The target was an SRPBCC family protein from Microbacteriaceae, possibly a single domain of it.

Target sequence: MPKSAPSDRPSRHTVLRSYAGEIHAEPGAVYAAIKRRLTPPDPDVTRFTADDAERLLVVQGGWWYRGEYRVLPVDGGSRIEHELLNVAGPLHFLGGFAARASVRQSAHVFGRLLTELAAELEA

Starting antibody Fv, with the heavy chain (HC) and light chain (LC) each numbered sequentially: VH: EVQLLESGGGLVQPGGSLRLSCAASGFRLIDYIMAWVRQAPGKGLEWVSRISRDGSTTHYADSVKGRFTISRDNSKNTLYLQMNSLRAEDTAVYYCAGTGAQLFPGGFFKVIGGFIHWGQGTLVTVSS VL: DIQMTQSPSSLSASVGDRVTITCRASQSISSYLAWYQQKPGKAPKLLIYKASNLHTGVPSRFSGSGSGTEFSLTISGLQPDDFATYYCQQKRSIPWTFGQGTKVEIK

In silico complex, binder last:
Amino acid sequence: MPKSAPSDRPSRHTVLRSYAGEIHAEPGAVYAAIKRRLTPPDPDVTRFTADDAERLLVVQGGWWYRGEYRVLPVDGGSRIEHELLNVAGPLHFLGGFAARASVRQSAHVFGRLLTELAAELEA
Amino acid sequence: EVQLLESGGGLVQPGGSLRLSCAASGFRLIDYIMAWVRQAPGKGLEWVSRISRDGSTTHYADSVKGRFTISRDNSKNTLYLQMNSLRAEDTAVYYCAGTGAQLFPGGFFKVIGGFIHWGQGTLVTVSS
Amino acid sequence: DIQMTQSPSSLSASVGDRVTITCRASQSISSYLAWYQQKPGKAPKLLIYKASNLHTGVPSRFSGSGSGTEFSLTISGLQPDDFATYYCQQKRSIPWTFGQGTKVEIK
Repeated sequence: MPKSAPSDRPSRHTVLRSYAGEIHAEPGAVYAAIKRRLTPPDPDVTRFTADDAERLLVVQGGWWYRGEYRVLPVDGGSRIEHELLNVAGPLHFLGGFAARASVRQSAHVFGRLLTELAAELEA
Repeated sequence: EVQLLESGGGLVQPGGSLRLSCAASGFRLIDYIMAWVRQAPGKGLEWVSRISRDGSTTHYADSVKGRFTISRDNSKNTLYLQMNSLRAEDTAVYYCAGTGAQLFPGGFFKVIGGFIHWGQGTLVTVSS
Repeated sequence: DIQMTQSPSSLSASVGDRVTITCRASQSISSYLAWYQQKPGKAPKLLIYKASNLHTGVPSRFSGSGSGTEFSLTISGLQPDDFATYYCQQKRSIPWTFGQGTKVEIK
């Protein structure tokens, strides 16, 4: 059975990057679109949790990686919040070092997501 | 410095073909939806074609559909336009252009609905 | 297709003047409208996106307004650098059509 990601952050964590953006689309549709994109093709490698009530999506690896996405209503559309975290327990500082490539890519990854969501969903 | 550089324009006879290239530098082409926009001499701007970030979805103006093919090679940071069965009315300066999301202070992205990046254009002349 | 009609086709004005260019869509485009400036021999440059948002680096004398089918671009305090042709473009639906352009000439 695939293992779910923890809904709550592990007690030892560092927020590496925080992003937000808004698109002109209904929050339920935005959440569903992000959920489809994040559902892992290989659940043995990547843990995933969808908290539909909170519109929260969590992807977590076995070591340091945790990605969170949250969708919130705003006037005229949706706000999407994304955080990249280091959740390594033992040797936590090594997780931060290992995360450098992911940190460098994180702005591009989120920007691409917003571009695709807007192209798909804004009407 | 962010730049888009078109190439491959020139003089061609009706019925001929040309392949335009647009090389990006200073940014990642894969972050952007890309398009071709043309401008006939003394005339306004006309949208020609667009391609999704990963190349999976393409759209064309009716005036070029079936004759032009947009493509991209993200590993080479380059956009292409294959133009076949060229007609006199295809004579124009061809611009490549891109749109996407931009990062602002505080970690906030805005989706820019307009074309942010433009090349300087390459002239295609179709005449006998 | 959504047709975009600009008016006027051209105008002449003096440095310091306030000028307004209008753009009308044949059907509602919500706020999915951009404005571009193009100088002779050069590529267009984005001025305004989503009807009213000033693009980074564009002088604050430029402003955009409107929604639905009626839009305007205003230049408050016209400068010599503003001599150019201006285009609106809708990006609500394919094809992403442009207006025919407005040439602004400085007296």

All structures and effects on binding described here were computational predictions, and none was measured.

With HC Val111Met, computed binding went down sharply. In the starting design, this CDR-H3 valine lay against Leu114 and Ala118 on a target helix. With methionine, the antibody could not be placed reliably on the target. Both side chains are hydrophobic, so the longer, more flexible methionine may simply have fitted poorly where a compact one had sat. The starting design remained the parent sequence.

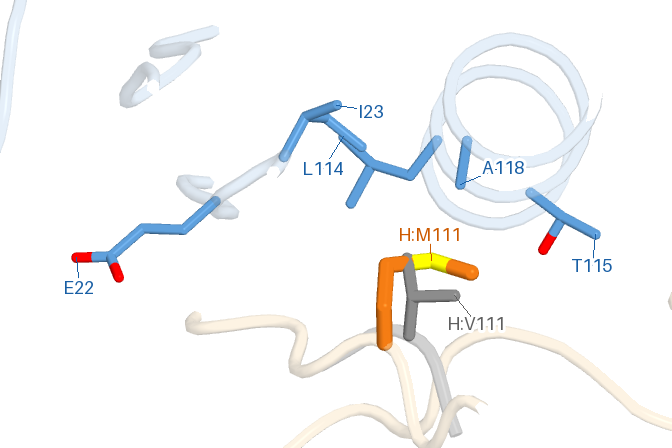
HC Val111Met beside target Leu114, Thr115 and Ala118, with the old side chain in gray, the new one in orange and target residues in blue. These views use one predicted model apiece and draw its polar contacts as dashes; the text counts only contacts that most of the models share.

HC Ile33Leu was predicted to weaken binding. The CDR-H1 isoleucine had rested on target Thr115, whereas leucine only grazed Thr115 and Ala119. Leucine is the same size but branches farther from the backbone, which probably moved its bulk away from the threonine. Ile33 was retained.

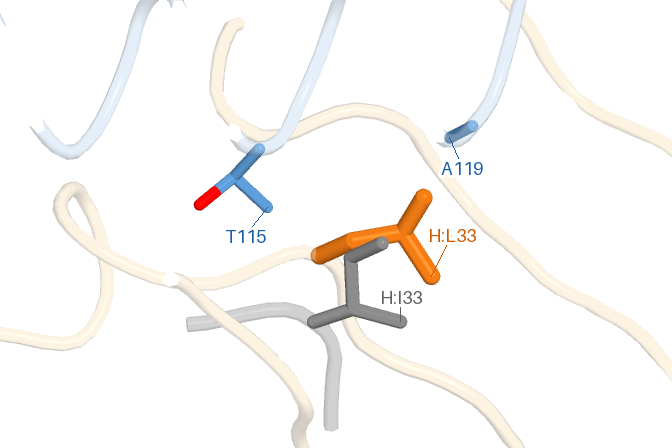
HC Ile33Leu with target Thr115 and Ala119.

The swap LC His55Leu made the modelled interaction much weaker. This CDR-L2 histidine had no persistent contact with the target, yet the leucine variant gave no dependable bound structure. The contacts did not explain the loss, though an indirect effect on the neighbouring loops was possible. The swap was dropped.

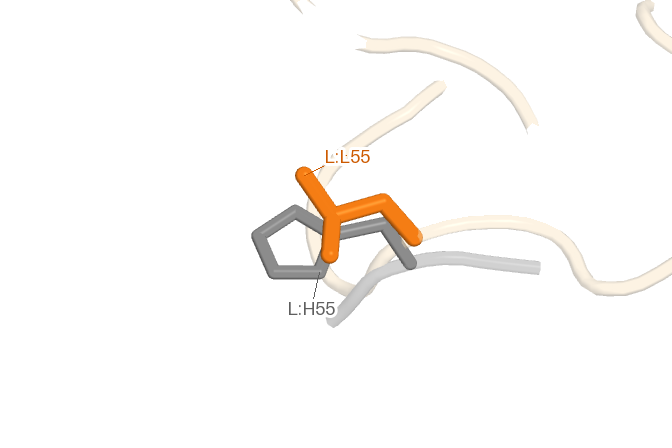
LC His55Leu, with no target residue near enough to be drawn.

HC Asp31Ser was predicted to be very harmful. The CDR-H1 aspartate had hydrogen-bonded to target His108, formed a salt bridge with Arg112 and packed against both. With serine, the position of the antibody became uncertain. Serine is shorter and uncharged, so the loss suggested that this basic patch of the helix favored a carboxylate. Asp31 stayed.

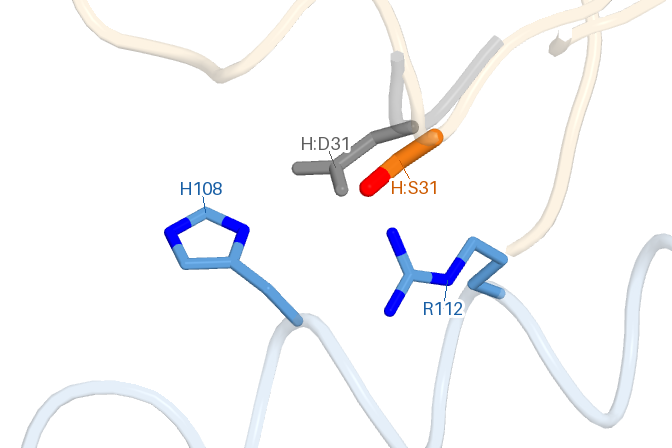
HC Asp31Ser with target His108 and Arg112.

For HC Arg53Phe/LC Tyr32Gln, computed binding went up. HC Arg53, in CDR-H2, had formed a salt bridge with target Glu116, but it had also put a positive charge near target Arg112. Phenylalanine gave up both the bridge and the like-charge pairing, and lay across Arg112, Thr115 and Glu116. In CDR-L1, Tyr32 had packed against target Glu122, and the glutamine hydrogen-bonded to it instead.

Elsewhere, HC Val111 gained contact with target Thr115, while HC Ile33 lost its packing on that residue and HC Asp31 its packing on target Arg112. Relief of charge repulsion and the new hydrogen bond were both plausible causes of the gain, and their shares could not be separated. This variant became the parent sequence.

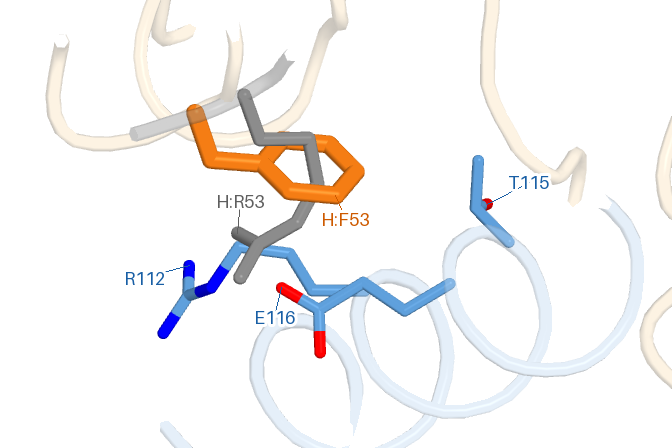
HC Arg53Phe with target Arg112, Thr115 and Glu116.

HC Gly107Asp/HC Phe109Thr was predicted to diminish binding severely. In the parent sequence, both CDR-H3 residues made backbone hydrogen bonds to the backbone of Ala20 on a target strand. The Phe109 ring also nestled among target Tyr19, Ala107, Phe110, Gly111 and Leu114, where that strand met the helix. The variant had no well-defined binding mode. Aspartate may have disturbed a backbone shape that suited glycine, and threonine may have left the ring's site underfilled. Neither swap was kept.

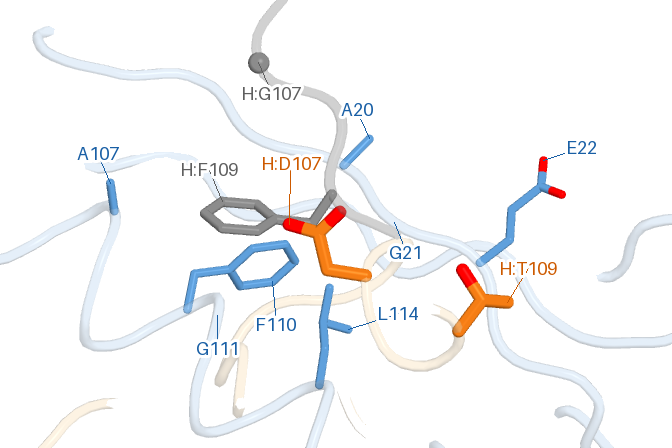
HC Gly107Asp/HC Phe109Thr laid onto the parent's pose, with target Ala20, Ala107, Phe110, Gly111 and Leu114.

HC Arg28Asn left computed binding about the same. The CDR-H1 arginine had hydrogen-bonded to target Gln105 and leaned on His108, while sitting near the like-charged Arg112. Asparagine made no lasting contact with the target. The lost contacts may have been offset by reduced repulsion, or may have contributed little to begin with. The parent sequence kept Arg28.

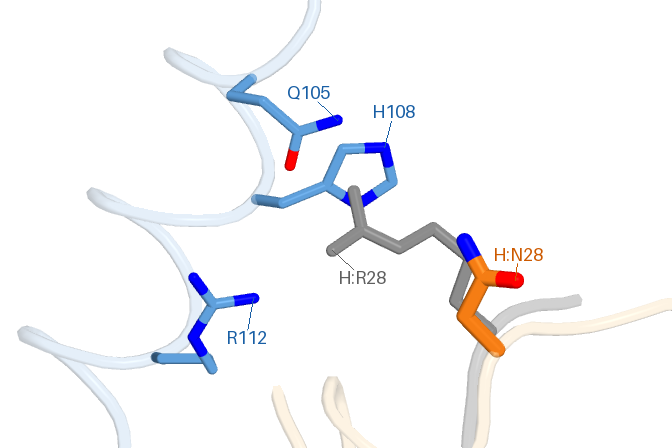
HC Arg28Asn with target Gln105, His108 and Arg112.

The modelled interaction got stronger with HC Phe53Thr. Phenylalanine had offered only packing, against target Arg112, Thr115 and Glu116. Threonine concentrated on Glu116, packing against it and hydrogen-bonding to it, with the backbone also taking part. HC Ile33 regained target Thr115 and reached Glu116, while HC Val111 lost its contact with Thr115.

A small, neutral hydroxyl side chain seemed to suit this spot because it could engage the glutamate without bringing a positive charge toward Arg112. The variant was carried forward as the parent sequence, with LC Gln32 still in place.

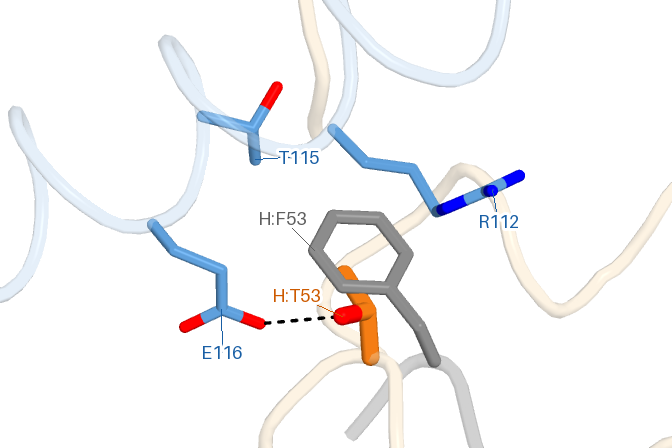
HC Phe53Thr with target Arg112, Thr115 and Glu116.

HC Ser52Trp/HC Gly100Ser sent computed binding steeply down. Ser52 in CDR-H2 had only brushed target Glu116, and Gly100 in CDR-H3 had only brushed target Thr115. Neither replacement held a contact, and the antibody shifted on the target. HC Thr53 lost its backbone hydrogen bond to Glu116, HC Ile33 came away from the same residue, and HC Ala101 no longer packed on target Gly111. Added bulk at one or both positions may have prevented a close approach to the helix. The pair was discarded.

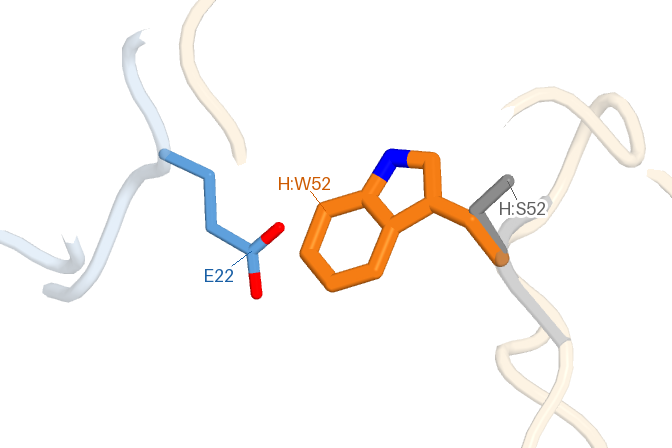
HC Ser52Trp with target Glu22, showing the parent antibody laid onto the variant's pose.

On its own, HC Phe109Thr was predicted to weaken binding greatly. The ring's packing between target Tyr19 and the helix gave way to a complex that could not be modelled with confidence. Threonine could in principle still make the backbone bond to target Ala20, which pointed to the large hydrophobic side chain as the missing feature. This swap was therefore sufficient for a large predicted loss, leaving the separate effect of HC Gly107Asp unknown. Phe109 was retained.

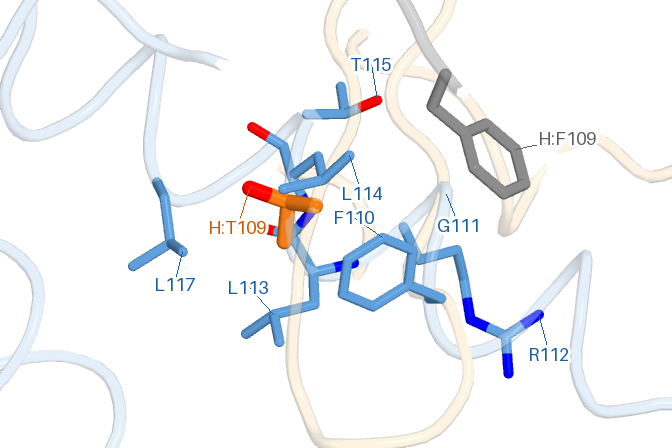
HC Phe109Thr laid onto the parent's pose, with target Phe110, Gly111, Leu114 and neighbouring helix residues.

HC Asp54Gln/HC Leu103Ile was predicted to be harmless, with no clear gain. In CDR-H2, Asp54 had made glancing contact with target Glu116, and glutamine touched Arg112 and Glu116 just as lightly. In CDR-H3, Leu103 had only skimmed target Tyr19 and Ala107 in this parent, whereas isoleucine packed against Tyr19. These looked like peripheral positions where modest changes mattered little. The parent sequence was unchanged.

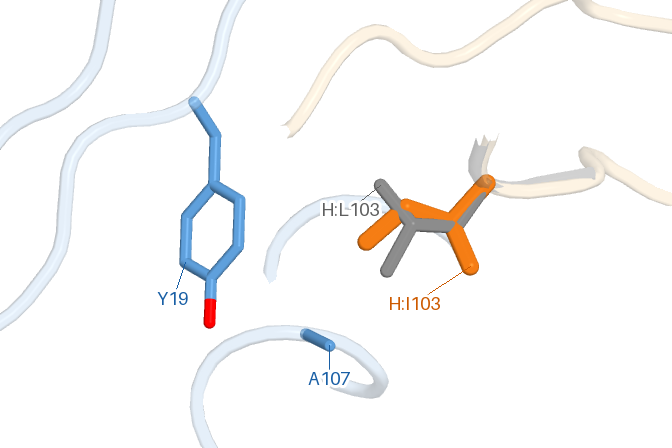
HC Leu103Ile with target Tyr19 and Ala107.

Computed binding went down for HC Asp31Thr/HC Thr53Val. Threonine at 31 still packed on target His108 and Arg112 and gained a backbone hydrogen bond to Thr115, but it lacked aspartate's salt bridge and bond to His108. Valine at 53 packed on target Arg112, Thr115 and Glu116 without threonine's hydrogen bonding. HC Arg28 also moved away from target Gln105, His108 and Arg112.

The result agreed with the earlier preferences for a carboxylate at 31 and a hydroxyl at 53, although the cost could not be divided between the swaps. Both were rejected.

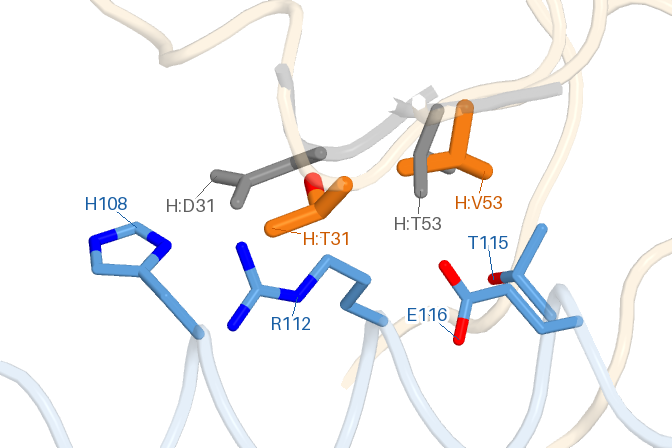
HC Asp31Thr/HC Thr53Val with target His108, Arg112, Thr115 and Glu116.

HC Ile30Leu/HC Phe109Glu was predicted to diminish binding drastically. Ile30 in CDR-H1 had been in only faint contact with target Arg112, while Phe109 had filled the largely nonpolar site between strand and helix. No reliable complex emerged for the variant. Placing a charge in that site was the likelier problem, though a contribution from Leu30 could not be excluded. The parent sequence stood.

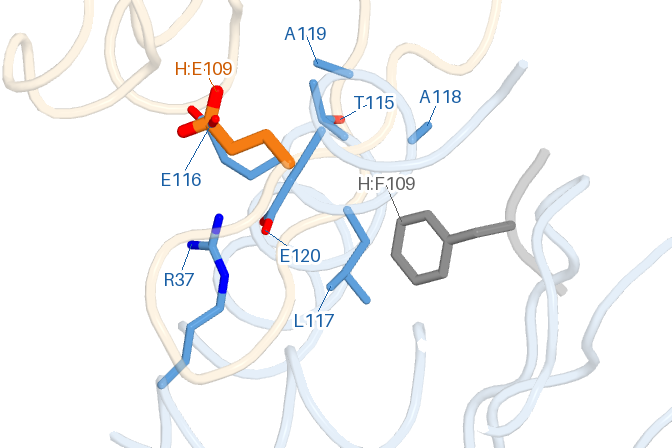
HC Phe109Glu laid onto the parent's pose, with target Arg37 and the stretch from Thr115 to Glu120.

Computed binding hardly moved with HC Leu103Ile/LC Arg92Phe. Isoleucine again turned a light touch on target Tyr19 into packing. In CDR-L3, phenylalanine rested against the target's terminal Ala123, as arginine had done. That contact apparently needed neither a positive charge nor an aromatic ring in particular. The swaps were not adopted.

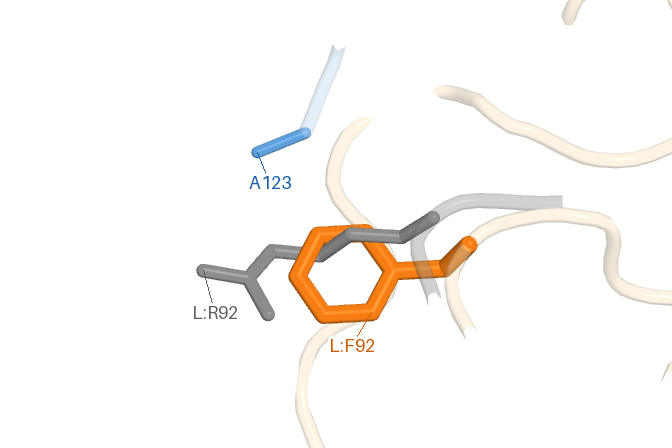
LC Arg92Phe with target Ala123.

With HC Phe109His/HC Val111Ile, the modelled interaction got far weaker. In the parent sequence, both residues packed on target Leu114, with Phe109 extending toward Tyr19 and Val111 toward Ala118. The variant could not be positioned with any certainty. Histidine kept a ring but was smaller and more polar, while isoleucine added bulk where methionine had already fared badly. Either could have spoiled the fit, and neither was carried forward.

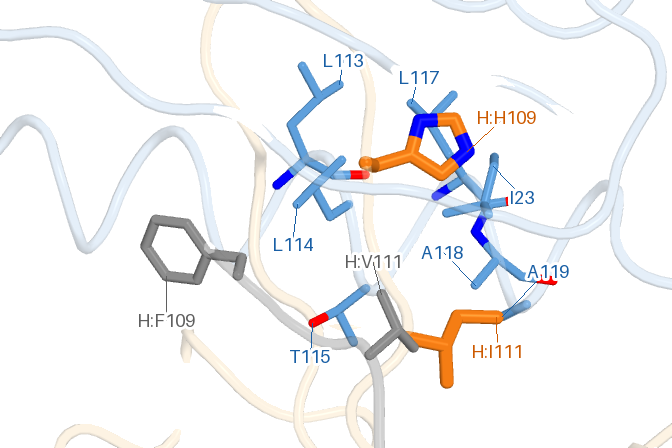
HC Phe109His/HC Val111Ile laid onto the parent's pose, with target Ile23, Leu114, Ala118 and nearby helix residues.

The best design overall differed from the start by HC Arg53Thr/LC Tyr32Gln. It was predicted to bind far more strongly, with a confidently modelled interface.

Final sequence: VH: EVQLLESGGGLVQPGGSLRLSCAASGFRLIDYIMAWVRQAPGKGLEWVSRISTDGSTTHYADSVKGRFTISRDNSKNTLYLQMNSLRAEDTAVYYCAGTGAQLFPGGFFKVIGGFIHWGQGTLVTVSS VL: DIQMTQSPSSLSASVGDRVTITCRASQSISSQLAWYQQKPGKAPKLLIYKASNLHTGVPSRFSGSGSGTEFSLTISGLQPDDFATYYCQQKRSIPWTFGQGTKVEIK

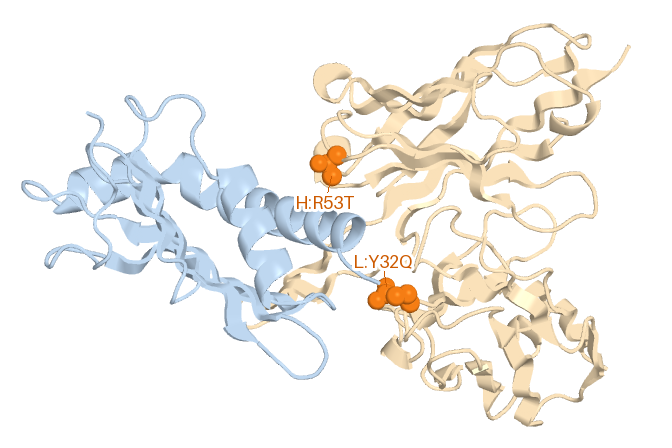
The whole final complex, with the target in pale blue, the antibody in pale orange and side chains that differ from the start as orange spheres.

The predictions favored a binder that used CDR-H3 to span the target's strand and helix. HC Gly107 and Phe109 bonded to the backbone of target Ala20, and HC Phe108 covered target Ala20 through Glu22. HC 109 called for a large hydrophobic ring, and HC 111 for a compact valine against target Leu114 and Ala118.

Along the helix, the preferred partners were an aspartate at HC 31 for target His108 and Arg112, a beta-branched isoleucine at HC 33 for Thr115, and a small neutral hydrogen-bonding residue at HC 53 for Glu116. At the target's C-terminal end, LC Lys50 supplied a salt bridge to Glu122. The role of LC Gln32 stayed uncertain, since it was never tested alone and its hydrogen bond was not among the final design's main contacts.

HC 28, 54 and 103 and LC 92 tolerated the swaps tried without a predicted gain. The predictions argued against small, polar or charged side chains at HC 109, a longer one at HC 111, loss of the carboxylate at HC 31, and enlarging HC 52 and 100 together. They also favored keeping LC His55, even though it made no steady contact with the target.